Target, the dimerisation/phosphoacceptor domain-containing protein of a signal transduction histidine kinase from candidate division KSB1 (possibly just one domain): MKNGWDKPMNEKELKNSIEIFAHKIKNPVHSAIINLDVLKMKLQKQKVDQKMLKHVEIAVAEVERINRIVQSYFDYLNLTDKERSKKKLDKLLS

Starting design, a 91-residue minibinder: MSEEGKKIFKEIFKAMQRAFFAVSSLARELGKDPKYKPYVENVRDFHKDLNDIMKEFEKKGGPEFDDDDLKKDFEKAKKFLEEQDEEEKKS

Structure prediction before any mutation:
């Protein structure tokens, strides 16, 4: 038994676990986006090269991506069984 | 747990790992020039929070890394931050 993912878990338990993780990451993600935006403005005033600004932009984009994936998951879980059969999970996460 | 549920969990974990690496790459670039060193500290708090959440996720049996490139980048970022913490202890 390498990890707990092999254990049976009903859909309610899975949804609750995801909600707990989403709650824990929500504030750090929002704070990071604000701090990175402030950092970007400070670096622009210092006329840093475009390489540095691109690193900031990539970091913002990847942090924002966390929110999009979590929201897509909640949207998927709130669909009825009929709605879920019409949509594939992969398209919701892309 | 359904296969679809496991895949969603893995994608969330992967997104956290990608964000951790991207922010670590930024911190590394900022740390190359002493005038940007103060901004590295702002990044460090986010890294600690993400790392703690990901460790808790792994302890509860979350998905393992299945992307070798991300795994290598993630471990490099962890080593960089650990080296920065050790330098602070010496000062």
């Amino acid at each position: 038994m390498k990890n707990g993912w092999d254990k049976p878990m009903n859909e309610k338990e899975l949804k609750n676990s995801i909600e707990i993780f989403a709650h824990k990451i929500k504030n750090p993600v929002h704070s990071a986006i604000i701090n990175l935006d402030v950092l970007k403005m400070k670096l622009q005033k210092q006329k840093v090269d475009q390489k540095m600004l691109k690193h900031v932009e990539i970091a913002v984009a990847e942090v924002e991506r966390i929110n999009r994936i979590v929201q897509s998951y909640f949207d998927y879980l709130n669909l009825t069984d009929k709605e879920r059969s019409k949509k594939k999970l992969d398209k919701l996460l892309s | 747990m359904s296969e679809e549920g496991k895949k969603i969990f893995k994608e969330i974990f992967k997104a956290m790992q990608r964000a951790f690496f991207a922010v670590s790459s930024l911190a590394r670039e900022l740390g190359k020039d002493p005038k940007y060193k103060p901004y590295v500290e702002n990044v460090r708090d986010f890294h600690k929070d993400l790392n703690d959440i990901m460790k808790e996720f792994e302890k509860k049996g979350g998905p393992e890394f299945d992307d070798d490139d991300l795994k290598k980048d993630f471990e490099k970022a962890k080593k960089f931050l650990e080296e920065q913490d050790e330098e602070e202890k010496k000062s």

The site was a largely helical surface, with hydrophobic target residues such as F21, I25, I66 and V70 bordered by charged K24, E62 and R65. The binder covered it with helices 1 and 2, while its N-terminal loop lay near target W5 and Y73. Every structure and binding outcome here was computed, not measured. Each candidate was compared with the baseline, the best design up to that point, and all mutations were in the binder.

## Candidate 1: I12L

I12L, in helix 1, raised predicted affinity and entered the baseline. Isoleucine had packed against target V70; leucine also reached F21, I25 and I69. Branching farther from the backbone probably let it fit this hydrophobic patch more fully in this design.

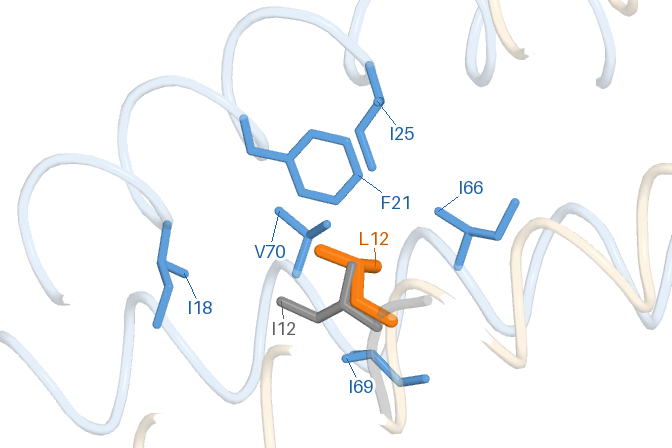
I12L beside target F21, I25, I69 and V70, with the old side chain gray, the new one orange and target residues blue. Here and below, any dashes link polar atoms that lie close in one sampled model; the text follows the consensus of the predictions, so the two can differ.

## Candidate 2: I8T and V43A

With I8T in the N-terminal loop and V43A in helix 2, the modelled interaction got stronger, and both were kept. Threonine touched target I18 and Y73 as isoleucine had, and position 43 had no consistent target contact before or after. Elsewhere, binder F13 gained target F21, and binder E29 formed a salt bridge with target K51. The benefit may have been indirect, and neither mutation could be credited alone.

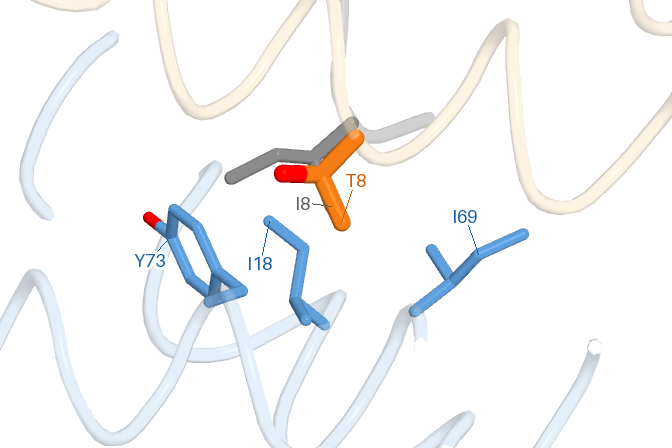
I8T with target I18, I69 and Y73.

## Candidate 3: I53M

Predicted affinity was much lower with I53M in helix 2, so the baseline stood. Methionine met the same target residues, F21, K24 and I25, although the binder's F13 contact and E29 salt bridge disappeared. The contacts hardly explained so large a drop; perhaps rigid, branched isoleucine fitted better than a flexible chain.

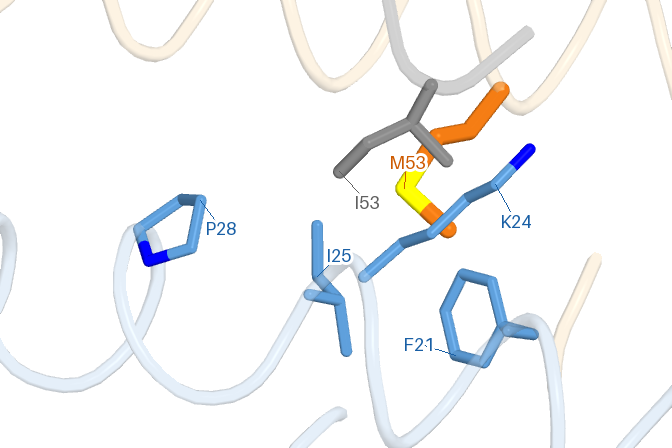
I53M with target F21, K24 and I25.

## Candidate 4: E4M

E4M, in the N-terminal loop, left predicted affinity about the same and was not kept. Methionine retained glutamate's contact with target Y76 and added L89, while binder M54 lost target F21. More hydrophobic contact at this end brought no clear benefit.

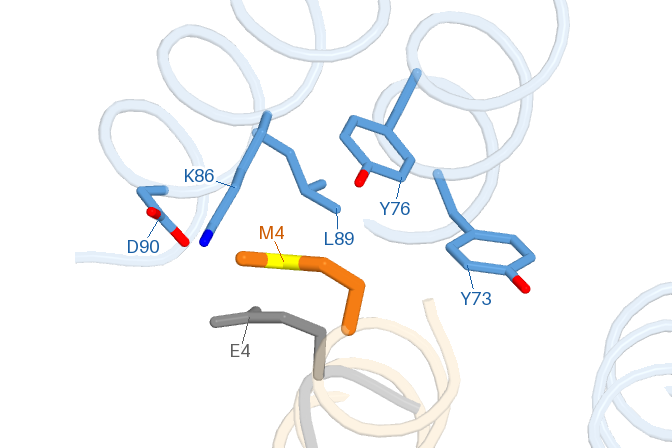
E4M with target Y76 and L89.

## Candidate 5: E4Q and A15E

Pairing E4Q with A15E in helix 1 made little difference to the modelled interaction, and neither was retained. Glutamine added target Y73 to the Y76 contact. Binder E15 formed a salt bridge with target R65 but also sat near the negative E62, so attraction and repulsion may have offset each other. Binder E56 also lost its salt bridge to target K24.

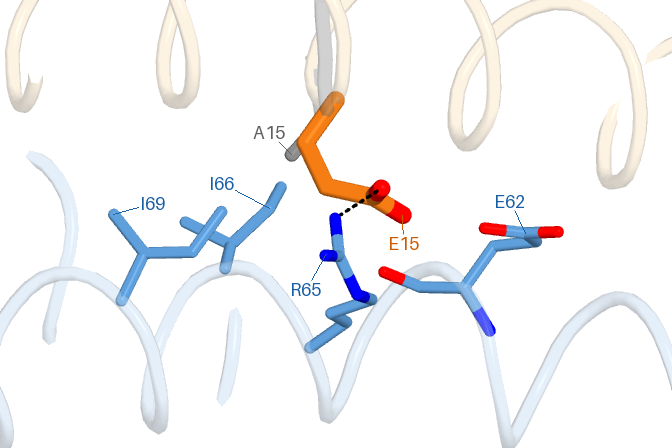
A15E with target E62, R65, I66 and I69.

## Candidate 6: K7I and D66E

The loop mutations K7I and D66E gave higher predicted affinity and joined the baseline. Lysine had made no lasting target contact, whereas isoleucine packed against target L14, Y76 and L89, and its backbone hydrogen-bonded to that of target M9. Position 66 lost its hydrogen bond to target N10. The pose shifted, bringing binder K6 and T8 against the target's N-terminal region. A hydrophobic anchor at position 7 was a plausible cause, though it was not tested alone.

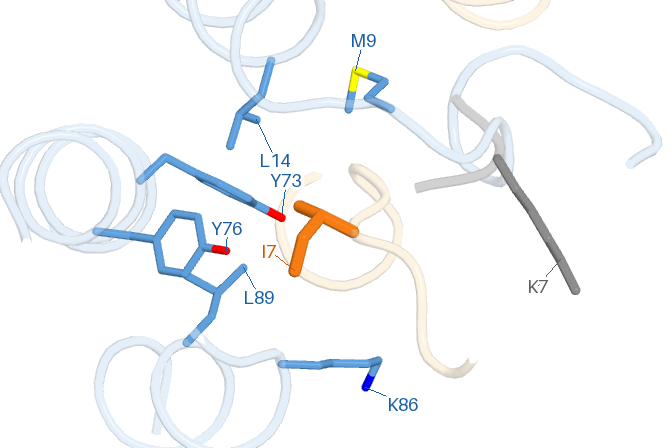
K7I with target M9, L14, Y76 and L89, the old binder laid onto the new pose.

## Candidate 7: N42Q and G61S

Predicted affinity was essentially unchanged by N42Q in helix 2 and G61S in the following loop, and both were dropped. Glutamine met target N35 just as asparagine had, and serine, like glycine, only grazed target G4. These modest changes apparently offered nothing new.

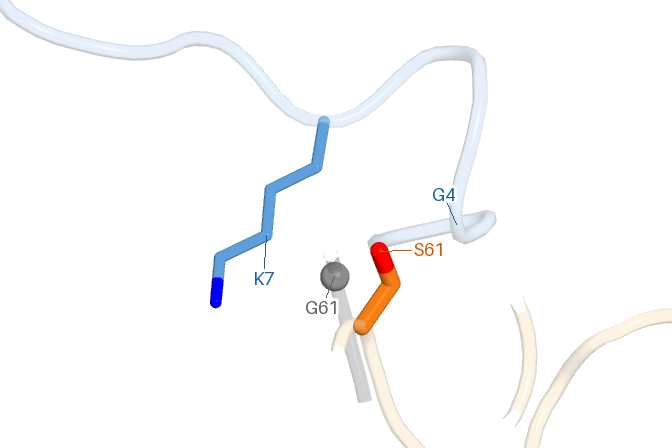
G61S near target G4 and K7.

## Candidate 8: T8I and P63E

The modelled interaction got weaker with the loop mutations T8I and P63E, which were discarded. Threonine had touched target D6 and K7 and made a backbone hydrogen bond to Y73; isoleucine instead packed against Y73 and L92. Glutamate gave up proline's contact with target I20. The pose shifted, and binder I7 lost target M9 and L14. Either mutation could have been responsible.

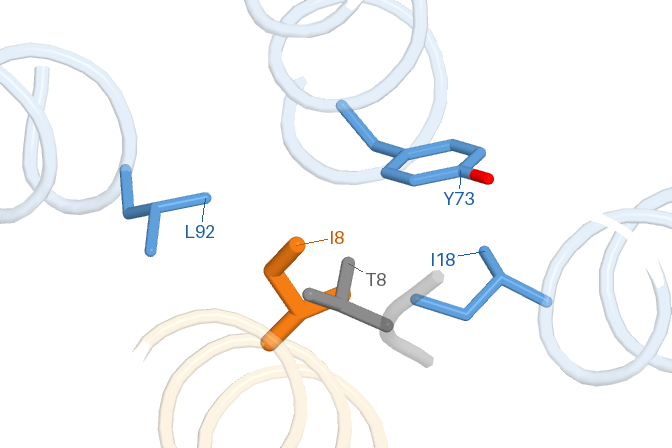
T8I with target I18, Y73 and L92, the old binder laid onto the new pose.

## Candidate 9: I53M

Tried on the updated baseline, I53M made the modelled interaction far weaker and was again set aside. Methionine held target F21 and I25 but lost K24, and binder M16 came away from target I25 and I66. Large drops in both backgrounds suggested that isoleucine's shape mattered beyond its hydrophobicity.

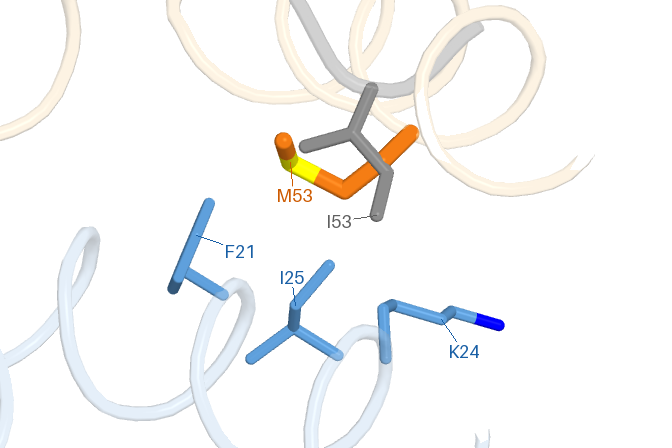
I53M beside target F21, K24 and I25.

## Candidate 10: A19F and A22F

A19F and A22F, both in helix 1, sharply lowered predicted affinity and were not kept. Binder A19 had rested against target E62, V63 and I66, and binder A22 against target I58, A59 and E62. With the phenylalanines, the binder could not be placed reliably. The helices probably lay too close to admit aromatic rings at one or both positions.

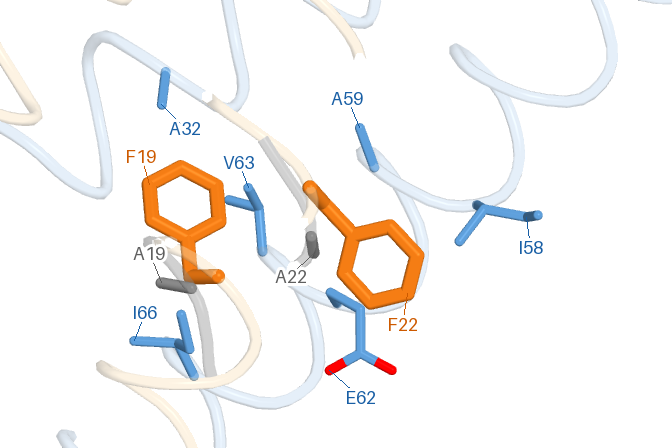
A19F and A22F with target I58, A59, E62, V63 and I66.

## Candidate 11: L12I

Reverting position 12 with L12I gave about the same predicted affinity, so leucine stayed. Isoleucine kept target F21 and traded W5 and I69 for Y73. Leucine's earlier advantage seemed to depend on the surrounding sequence and pose.

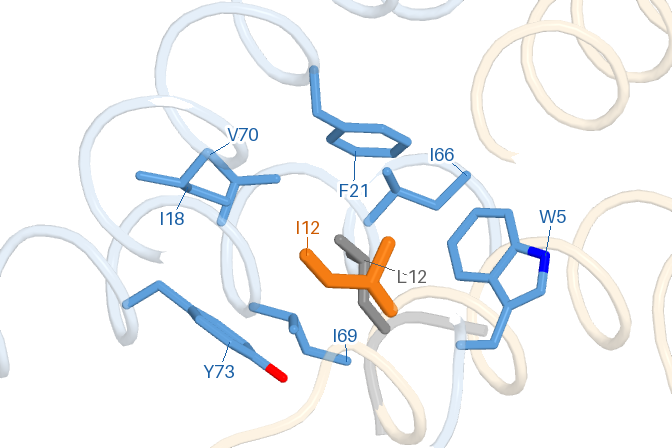
L12I with target W5, F21, I69 and Y73.

## Candidate 12: A77F

A77F, in helix 3, weakened the modelled interaction and was left out. Neither residue made regular contact with the target, yet the pose shifted and binder I7 lost target M9 and L89. The larger side chain may have altered the binder's own packing, but the contacts did not establish a cause.

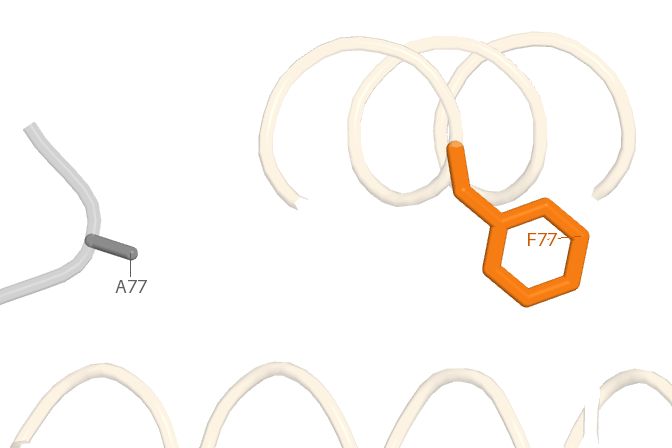
A77F, with the old binder laid onto the new pose and no target residue close enough to draw.

## Candidate 13: A22L

Predicted affinity fell steeply with A22L in helix 1, and the baseline remained. Alanine had fitted against target I58, A59 and E62; with leucine, no trustworthy placement emerged. This isolated position 22 and suggested that it had room only for a small side chain.

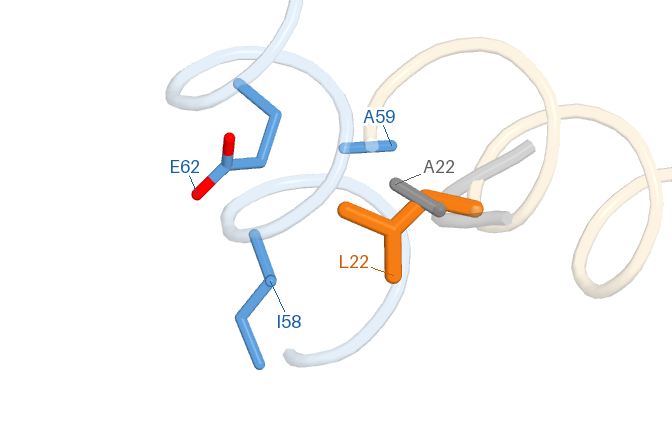
A22L with target I58, A59 and E62.

## Candidate 14: F9L and K35L

Together, the loop mutations F9L and K35L lowered predicted affinity and were not adopted. Phenylalanine had sat among target W5, M9, L14, S17, I18 and Y73, with a backbone hydrogen bond to W5. Leucine kept only I18, and the pose shifted. Position 35 merely brushed target Q46 in either form, so losing the aromatic ring was the likelier cause, though it was not isolated.

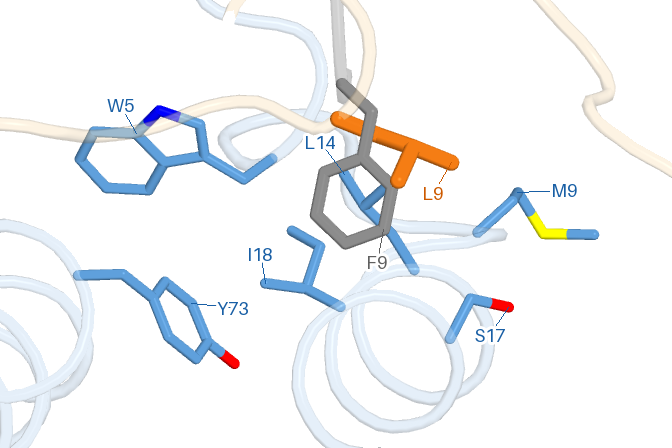
F9L with target W5, M9, L14, S17, I18 and Y73.

## Candidate 15: R18A

The modelled interaction got much weaker with R18A in helix 1, so arginine was retained. It had packed against target E62 and R65 and formed a salt bridge with E62; alanine only touched E62. The pose shifted, and binder I7 lost target M9 and L14. Arginine's charge pairing and long side chain apparently outweighed any repulsion from target R65.

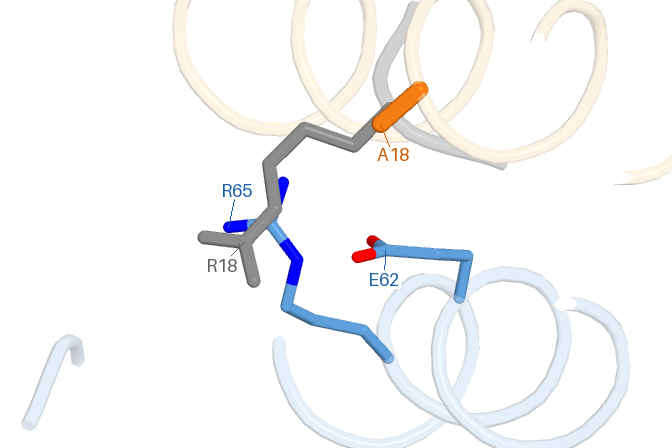
R18A with target E62 and R65.

## Candidate 16: E58R

E58R, at the end of helix 2, gave lower predicted affinity and was not carried forward. Glutamate had packed against target W5, with a backbone hydrogen bond to G4, while arginine held neither contact. The pose shifted, and binder I7 and F9 lost their backbone hydrogen bonds to the target. No salt bridge was lost at position 58, so disturbed packing around the target's N-terminus seemed the better explanation.

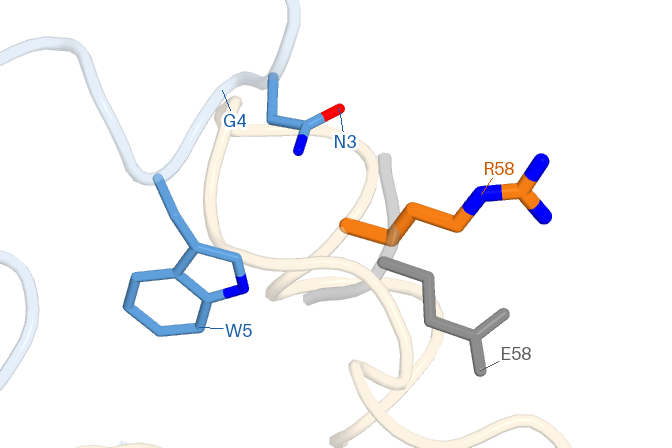
E58R with target N3, G4 and W5.

## Candidate 17: L12M

With L12M in helix 1, the modelled interaction was weaker, and leucine stayed. Methionine kept target F21 and I69 and exchanged W5 for V70, while binder I7 lost target M9 and L89. Since isoleucine had also lost W5 without a clear penalty, methionine's length or flexibility was a more plausible cause.

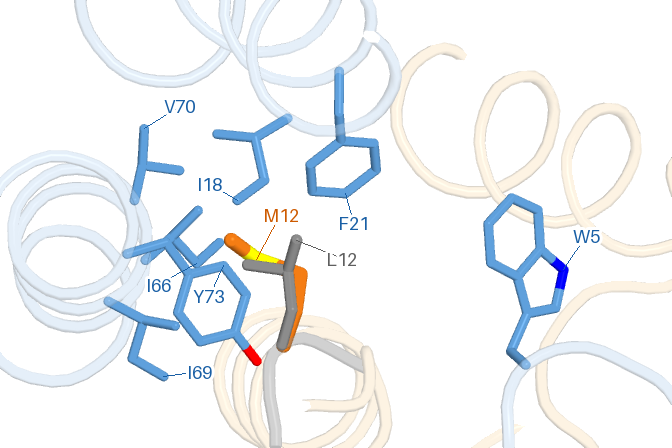
L12M with target W5, F21, I69 and V70.

## The resulting design

Candidate 6 was the best overall, carrying K7I, I8T, I12L, V43A and D66E. Its interface was modelled with confidence, and its predicted affinity was much higher than the starting design's.

Final sequence: MSEEGKITFKELFKAMQRAFFAVSSLARELGKDPKYKPYVENARDFHKDLNDIMKEFEKKGGPEFEDDDLKKDFEKAKKFLEEQDEEEKKS

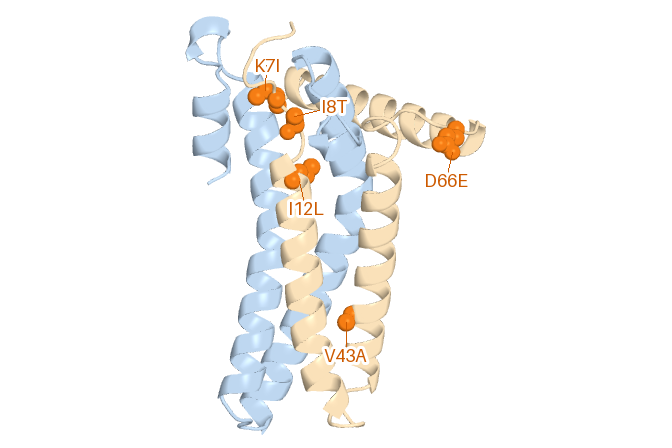
The whole final complex, with the target pale blue, the binder pale orange and side chains that differ from the start as orange spheres.

## What the predictions favored

The predictions favored branched hydrophobic side chains around target F21: leucine or isoleucine at binder position 12 and isoleucine at 53, with methionine best avoided at both. Along the target helix bearing A59 and E62, they favored alanine at binder position 22, probably also at 19, and arginine at 18 to pair with target E62.

Near the target's N-terminus, the preferred binder had hydrophobic I7, small polar T8 and aromatic F9, although each was tested only alongside another mutation. Binder E58 against target G4 and W5 was preferred to arginine. Candidates with lower predicted affinity often lost the backbone hydrogen bond from binder I7 to target M9, making that arrangement worth preserving. Bulk was best avoided at position 22 and even at 77, away from the interface, while the changes tried at 4, 15, 42 and 61 brought no clear predicted gain.